The target was thiosulfate sulfurtransferase from Corynebacterium.

Target sequence: MAVAFDNHPSFRDYADPGRLVSASWLSARLGVKGLHVIECNEDSVLYNIGHLPSALRINPEELVDPATLDVIDGEGFAALLSRLGISREDTVVFYGDRGNRWACFALWVFELFGHPDTRILDGGREGWMQEERDTSLTPALVMHPSNYPVCERNDAGVRAFVDELADDDASTAVDVRSAAEFSGLPHQQDAAERELGSGPGAVTTRRQGHVPGAIHLPWKSLMTPAGMFRSRAELDQLWPAEDSVVYSQVGARAALVWFVGRFLLGHDKTRIYDGGWSEWGNMVGMPIDQGTGTS

Starting minibinder sequence: MTEDERVEEFRRRLKRELDEVLETSSPSERQRGLVRVVEEFMRAIDDDSSEEERRRKREALAELIEAYLEREAARQ

Folding the sequences together gives this model.
Amino acid sequence: MAVAFDNHPSFRDYADPGRLVSASWLSARLGVKGLHVIECNEDSVLYNIGHLPSALRINPEELVDPATLDVIDGEGFAALLSRLGISREDTVVFYGDRGNRWACFALWVFELFGHPDTRILDGGREGWMQEERDTSLTPALVMHPSNYPVCERNDAGVRAFVDELADDDASTAVDVRSAAEFSGLPHQQDAAERELGSGPGAVTTRRQGHVPGAIHLPWKSLMTPAGMFRSRAELDQLWPAEDSVVYSQVGARAALVWFVGRFLLGHDKTRIYDGGWSEWGNMVGMPIDQGTGTS
Amino acid sequence: MTEDERVEEFRRRLKRELDEVLETSSPSERQRGLVRVVEEFMRAIDDDSSEEERRRKREALAELIEAYLEREAARQ
């Protein structure tokens, strides 16, 4: 039986309001059969100091194949979800630190494999903690692994690759990083803009700037100061083009912007270039623009 | 200050704040305090320029969190 949607009035005007849940809705349903809550953080230690009751954790590195640096394949995805006790018919609610960026990335990976019912907790981990809601220190137990079917990864539907962005007749490239990152000029790194903060895979990008012709849409502009999504009316005014391909450093900030475009605004062709600046800025000979870039 | 001195000062400050949280009598207030302190110190780590210093501070953070959780469990 499908888990009901949150009919919260603030979601009503979004293109697909069923993709969001409020903290009050989720608090009332923790532990319901067929509903899984997954914490996805930049800083993995945060799960250990308090997570939503019954929440499991997916770390970003579990979604990537360390041998290829690509998103996991269908067998890897099926094994992951089976281990977590998630069935294809189940509802999955993601939340996390840093504005839900990695939560949206995890959701994007689930969309690659066509998991039918994925949702985001509006306000994320920060909102839950600021509202002083219950948390658990006890790692959630998976009593019974599921038997998740191996599904084909839909790269064409939700991903873009470097050759597409290099082609000047393709979809609009949208850089969602900070103004400082977009400009490519020397700057002190803003902690709020980091993706993959300190792990062995934290790649220093040799060249700085942005993809030539990219439109700058800073991810923070889509969020309120409280870490909630802005209203549809506000988001519509910011969105640059129907066929946008969004990118960030390694995909987390891009996934948040992709979620907005695809599910809050109904731009069904929105995709992520998940190679991101970490790929483009390290490739020999690729063209790069610096400065504001907007004309 | 040297990198070693900065890491040791980070460790001392973090331990002091965690000790203060642990002395709170209410379990729910301890939980909120733990989250607040850990998130504050993680933001401070993010602002460091050196990858080695960040790594060392994350190690210290993990060690002190573990010690805190052991002491919390002992309160029962």

All structures and outcomes here were predicted by a model rather than measured, and real binding may differ.

## Design 1: Arg32→Ser

The swap Arg32→Ser, in the binder's second helix, was computed to be unfavorable. Arginine had lain against target Glu132 and formed a salt bridge with it, whereas the short, uncharged serine found no lasting partner. The binder also shifted, and its Gln31 lost a hydrogen bond to target Thr135. The starting sequence remained the baseline.

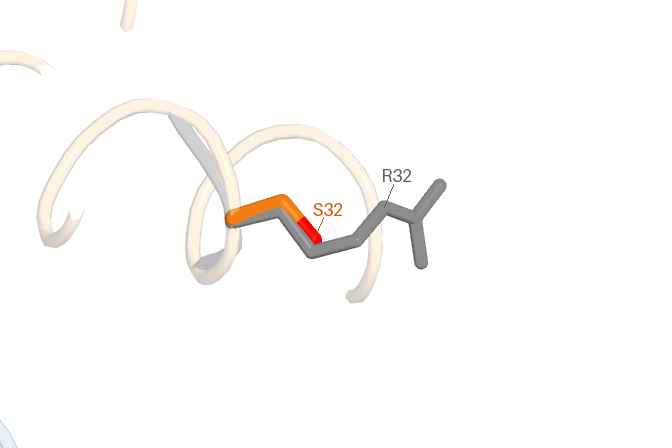
Arg32→Ser is shown with the old binder laid onto the new pose, the old side chain gray and the new one orange; target residues, blue in close-ups, are too distant to appear here. In every panel, a dashed line is a polar contact in that particular model; the text goes by what most predictions agree on, which may be fewer bonds.

## Design 2: Ala73→Phe

With Ala73→Phe, in the third helix, the modelled interface improved. Alanine had made no steady contact, but the phenyl ring reached target Leu137. Covering this hydrophobic side chain probably supplied the benefit, and the design became the baseline.

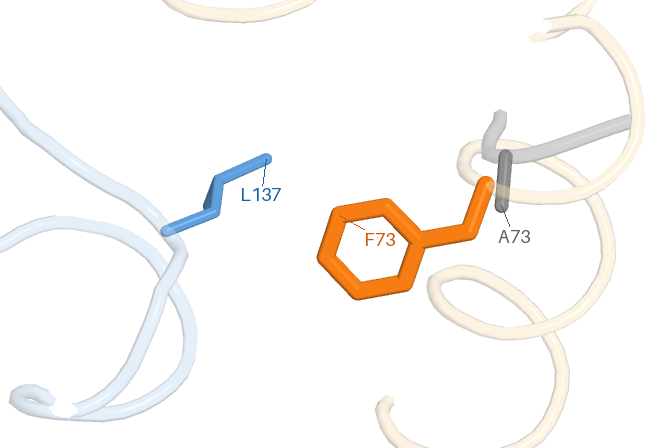
Ala73→Phe is shown beside target Leu137.

## Design 3: Glu72→Trp

Glu72→Trp, one position earlier, was predicted to diminish binding. Tryptophan rested against target Leu137, which glutamate had only grazed. However, binder Gln31 lost its hydrogen bond to the backbone of target Ile49, and binder Met42 lost contact with target Val45. These losses may have outweighed the added packing, and the swap was dropped.

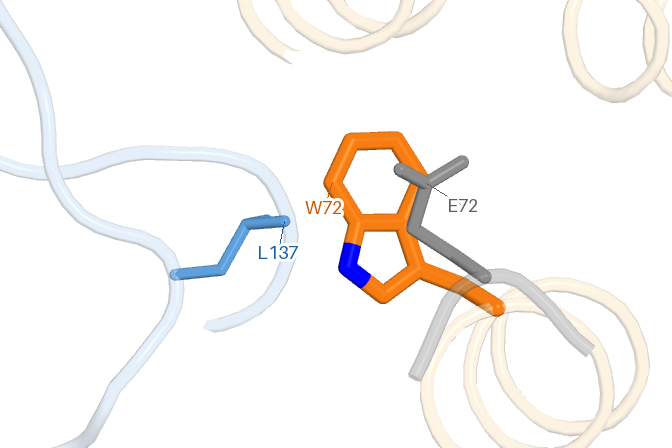
Glu72→Trp is shown with target Leu137.

## Design 4: Met42→Tyr/Arg58→Tyr

The pair Met42→Tyr/Arg58→Tyr produced a large predicted loss. In the baseline, Met42 on the second helix had nestled against target Asp43, Val45 and Leu46. Arg58 on the third had formed a salt bridge with target Asp43, though near the like charge of target Arg98. The altered binder could not be placed reliably, so its contacts offered no explanation and neither swap could be blamed alone. The baseline stood.

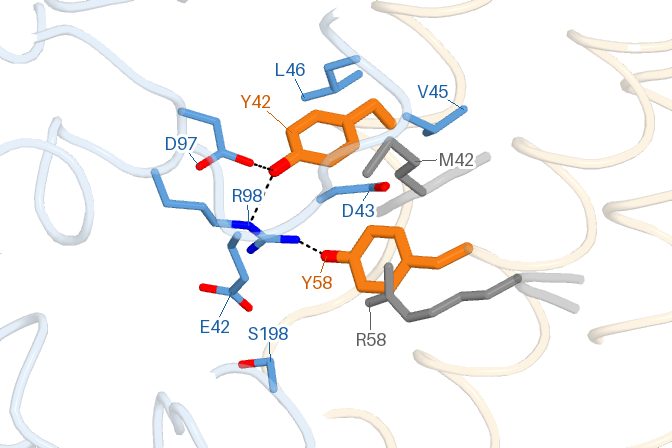
Met42→Tyr/Arg58→Tyr is shown among target residues including Asp43, Val45, Leu46 and Arg98.

## Design 5: Val35→Arg/Arg43→Tyr

Val35→Arg/Arg43→Tyr, both in the second helix, was predicted to boost binding. Arg35 lay against target Met129 as valine had, a role that arginine's hydrocarbon stem can fill. Binder position 43 had no steady contact before or after. Elsewhere, packing was lost between binder Arg32 and target Glu132, and between binder Met42 and target Val45, so the contacts did not explain the gain. Both swaps entered the baseline.

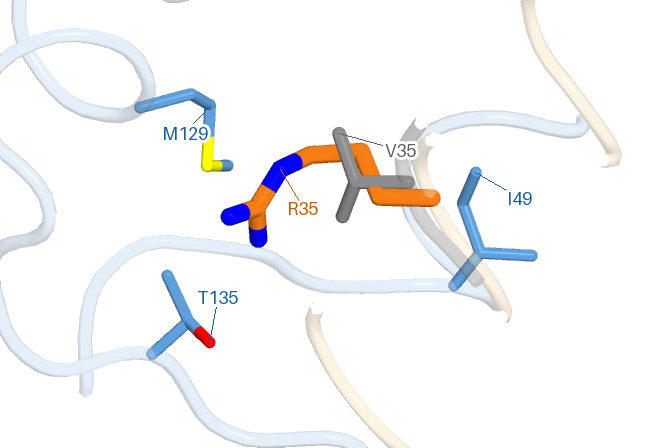
Val35→Arg is shown with target Ile49, Met129 and Thr135.

## Design 6: Ile65→Ala

The modelled interface deteriorated sharply with Ile65→Ala, in the third helix. Isoleucine had covered target Val45 and Ile49, whereas alanine only brushed Val45, and the binder moved. A methyl group was apparently too small to fill the space over this hydrophobic patch. Ile65 was retained.

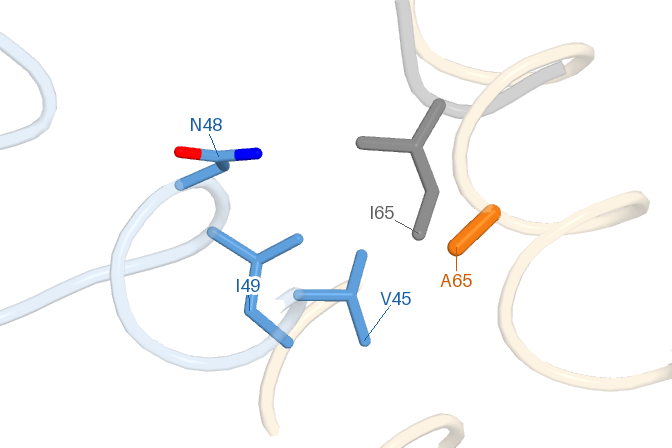
Ile65→Ala is shown against target Val45, Asn48 and Ile49.

## Design 7: Glu66→Leu

The neighboring swap Glu66→Leu was computed to be strongly unfavorable. Neither side chain held a steady contact with the target, yet the binder changed its pose. Direct contacts therefore left the result unexplained, and the baseline was unchanged.

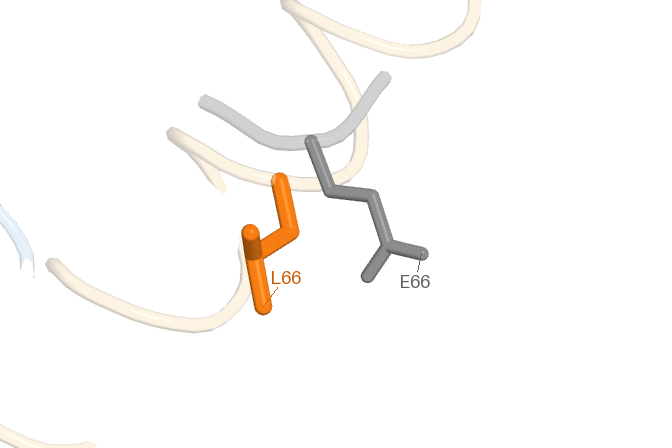
Glu66→Leu is shown with no target residue near enough to be drawn.

## Design 8: Met42→Tyr/Glu66→Leu

Met42→Tyr/Glu66→Leu was predicted to diminish binding greatly. Tyr42 preserved methionine's packing against target Asp43 and Leu46 and added hydrogen bonds to target Asp43 and Arg98, while Leu66 just reached target Asn48. But the binder shifted, and its Leu69 and Phe73 both left target Leu137. Since Glu66→Leu alone had been very costly on this baseline, the loss could not be pinned on the tyrosine. Neither swap was kept.

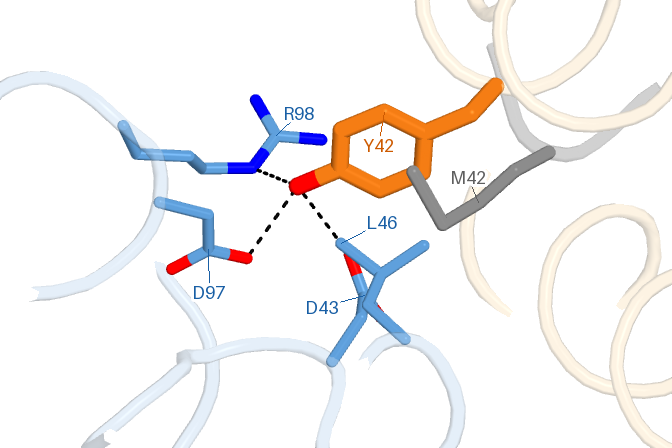
Met42→Tyr is shown with target Asp43, Leu46, Asp97 and Arg98.

## Design 9: Gln31→Met

A large predicted loss followed Gln31→Met, in the second helix. Both side chains leaned on target Leu137, but methionine, lacking an amide, gave up glutamine's hydrogen bond to target Thr135. That polar link seemed to matter in this baseline, and glutamine stayed.

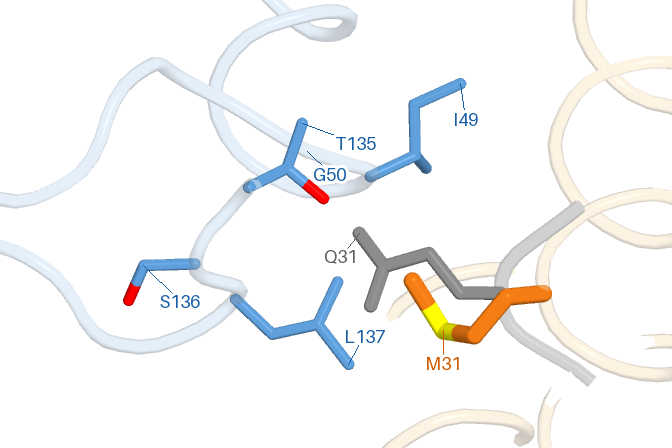
Gln31→Met is shown near target residues including Ile49, Thr135 and Leu137.

## Design 10: Val38→Gly/Asp47→Ala

Val38→Gly/Asp47→Ala was computed to be favorable. In the second helix, Gly38 kept only a trace of valine's contact with target Ile49, and in the following loop, Ala47 lost aspartate's glancing contact with target Arg194.

The new contacts arose elsewhere. Binder Gln31 hydrogen-bonded to the backbone of target Thr135, while binder Leu34 and Leu61 met target Leu137 and Val45, respectively. Removing bulk may have let the helices settle more closely, although the two swaps' contributions could not be separated. Both were carried forward.

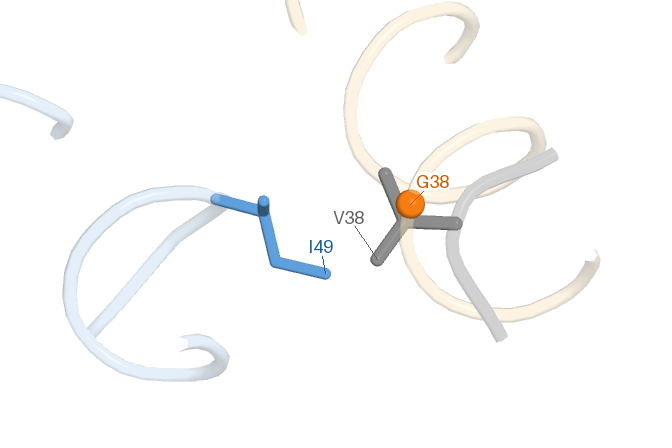
Val38→Gly is shown beside target Ile49.

## Design 11: Glu39→Trp

With Glu39→Trp, in the second helix, the modelled interface deteriorated severely. Glutamate's salt bridge to target Arg125 was exchanged for packing against target Leu46. The large neutral ring appeared to be a poor substitute for a complementary charge, so the baseline kept Glu39.

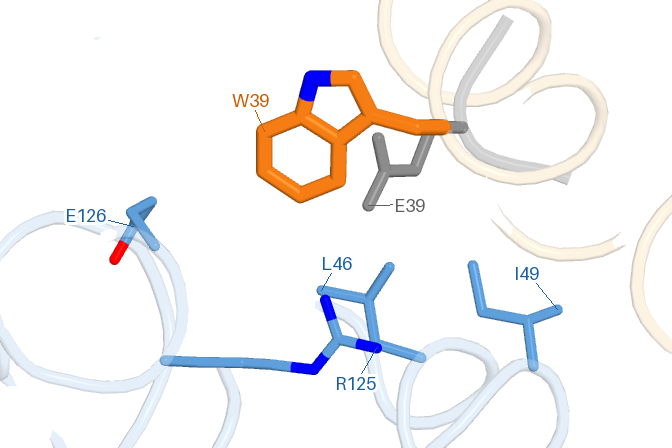
Glu39→Trp is shown with target Leu46, Ile49, Arg125 and Glu126.

## Design 12: Met42→Tyr

Made alone, Met42→Tyr gave a predicted gain and joined the baseline. Tyrosine retained methionine's contacts with target Asp43 and Leu46 and extended to target Val45, while binder Tyr43 acquired a hydrogen bond to target Asp97. The broad ring probably covered this patch more fully. Designs 4 and 8 had included the same swap with partners and on earlier baselines, and either difference could have masked its value.

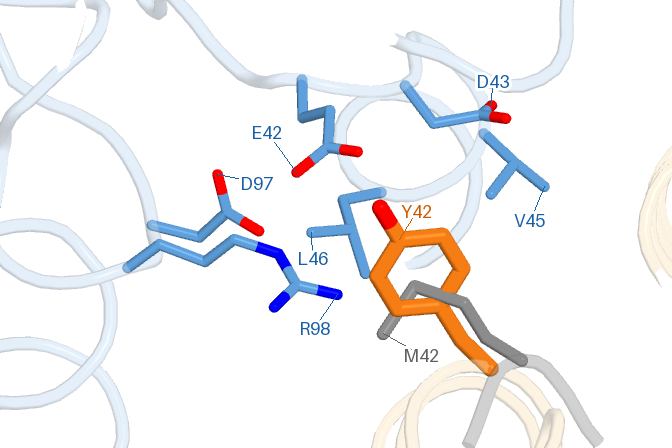
Met42→Tyr is shown among target residues including Asp43, Val45, Leu46 and Asp97.

## Design 13: Glu39→Asp/Arg58→His

Glu39→Asp/Arg58→His was computed to be unfavorable. Asp39 maintained the salt bridge to target Arg125. His58 replaced a positive charge near target Arg194 with a hydrogen bond to target Asp43, and binder Arg35 gained one to the backbone of target Arg133. These seemingly helpful contacts did not account for the loss, and the pair was set aside.

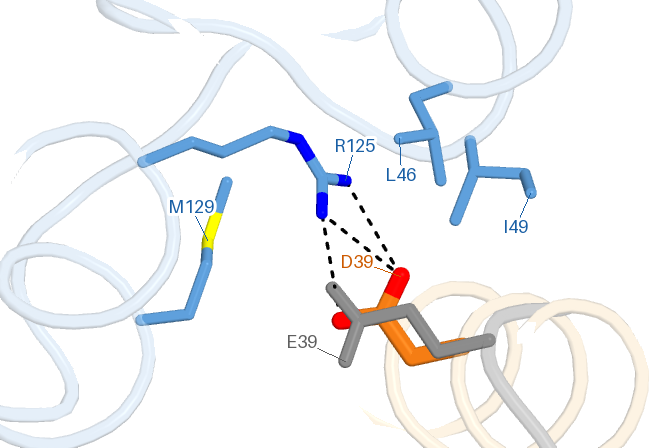
Glu39→Asp is shown with target Leu46, Ile49, Arg125 and Met129.

## Design 14: Glu39→Asp/Glu72→Trp

Glu39→Asp/Glu72→Trp brought a predicted loss, leaving the baseline in place. Asp39 again paired with target Arg125, and Trp72 reached target Leu137 where glutamate had made no steady contact. The shorter aspartate might have formed a less well-placed salt bridge, but it was never tested alone, and Trp72 had already been unfavorable in Design 3.

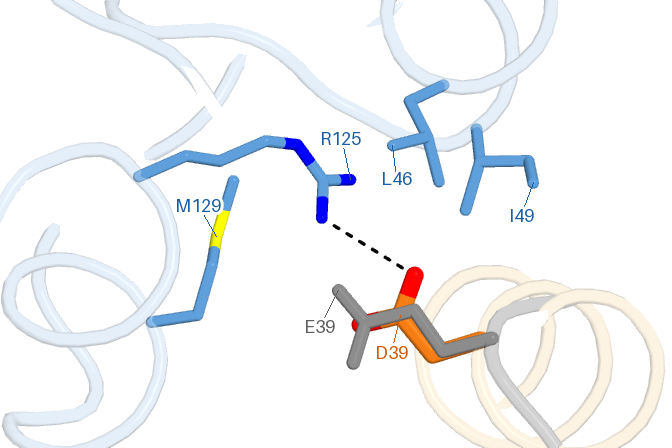
Glu39→Asp is shown near target Leu46, Ile49, Arg125 and Met129.

## Design 15: Glu66→Leu

On the current baseline, Glu66→Leu left predicted binding essentially unchanged and was not adopted. Leucine skimmed target Asn48, binder Glu39 gained packing against target Ile49, and binder Ile65 lost contact with target Val45. The contrast with Design 7 suggested that the cost of this swap depended on the surrounding sequence.

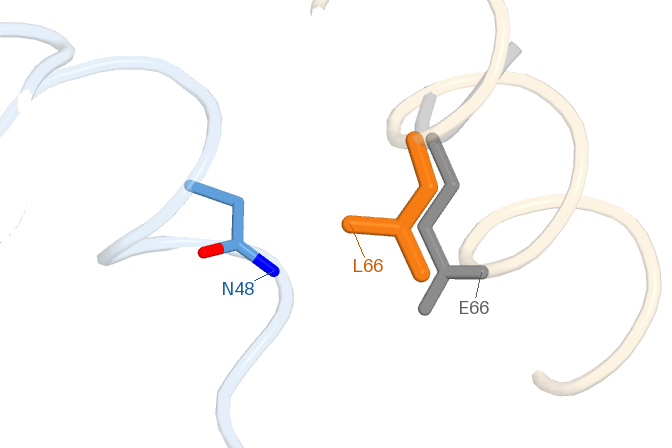
Glu66→Leu is shown beside target Asn48.

## Design 16: Gln31→Ala/Arg58→His

Gln31→Ala/Arg58→His was computed to be roughly neutral. Ala31 gave up contact with target Leu137, and binder Ile65 parted from target Val45. His58 removed the like-charge pairing with target Arg194 and both touched and hydrogen-bonded to target Asp43. Gains and losses may have cancelled. In this baseline, Gln31 also no longer had the hydrogen bond at stake in Design 9, perhaps making it easier to replace. Neither swap was retained.

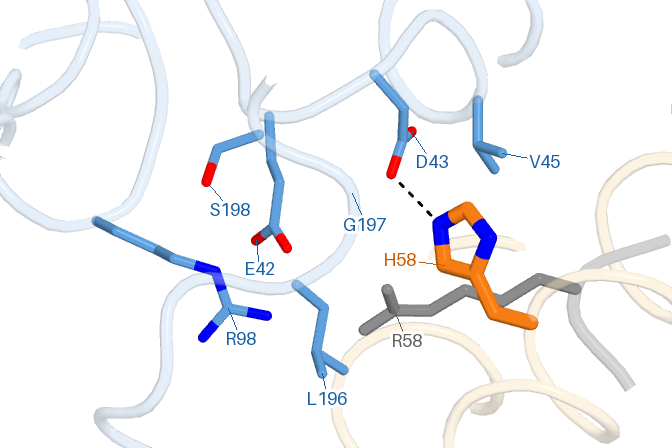
Arg58→His is shown among target residues including Asp43, Val45 and Arg98.

## What the predictions favored

The best binder overall was Design 12, a large predicted gain over the start. It carried Val35→Arg/Val38→Gly/Met42→Tyr/Arg43→Tyr/Asp47→Ala/Ala73→Phe, and its interface was modelled with confidence.

Final sequence: MTEDERVEEFRRRLKRELDEVLETSSPSERQRGLRRVGEEFYYAIDADSSEEERRRKREALAELIEAYLEREFARQ

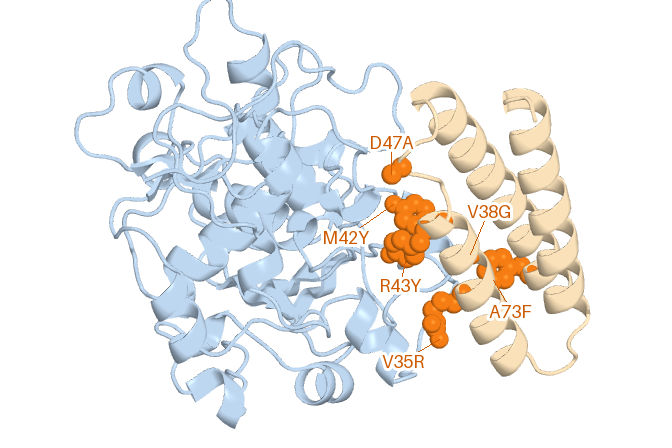
The final complex is shown with the target pale blue, the binder pale orange and the side chains that differ from the start as orange spheres.

The predictions favored hydrophobic cover for two parts of the target. Around target Val45, Leu46 and Ile49, the binder supplied aromatic Tyr42 and aliphatic Leu34, Leu61 and Ile65, with alanine a very poor replacement at position 65. Around target Leu137, it supplied Leu34, Leu69 and the ring of Phe73, alongside Gln31. Binder Arg35 added packing against target Met129.

Among polar contacts, the predictions favored glutamate at binder position 39, opposite target Arg125. They also preferred Arg32 to serine and Gln31 to methionine on the baselines tested. Binder Tyr43, which hydrogen-bonded to target Asp97, and the small Gly38 and Ala47 were supported only as members of pairs.

The models argued against tryptophan at binder positions 39 and 72, and for caution with Asp39 and Leu66. Added bulk was favored where it extended hydrophobic cover while leaving the existing contacts intact.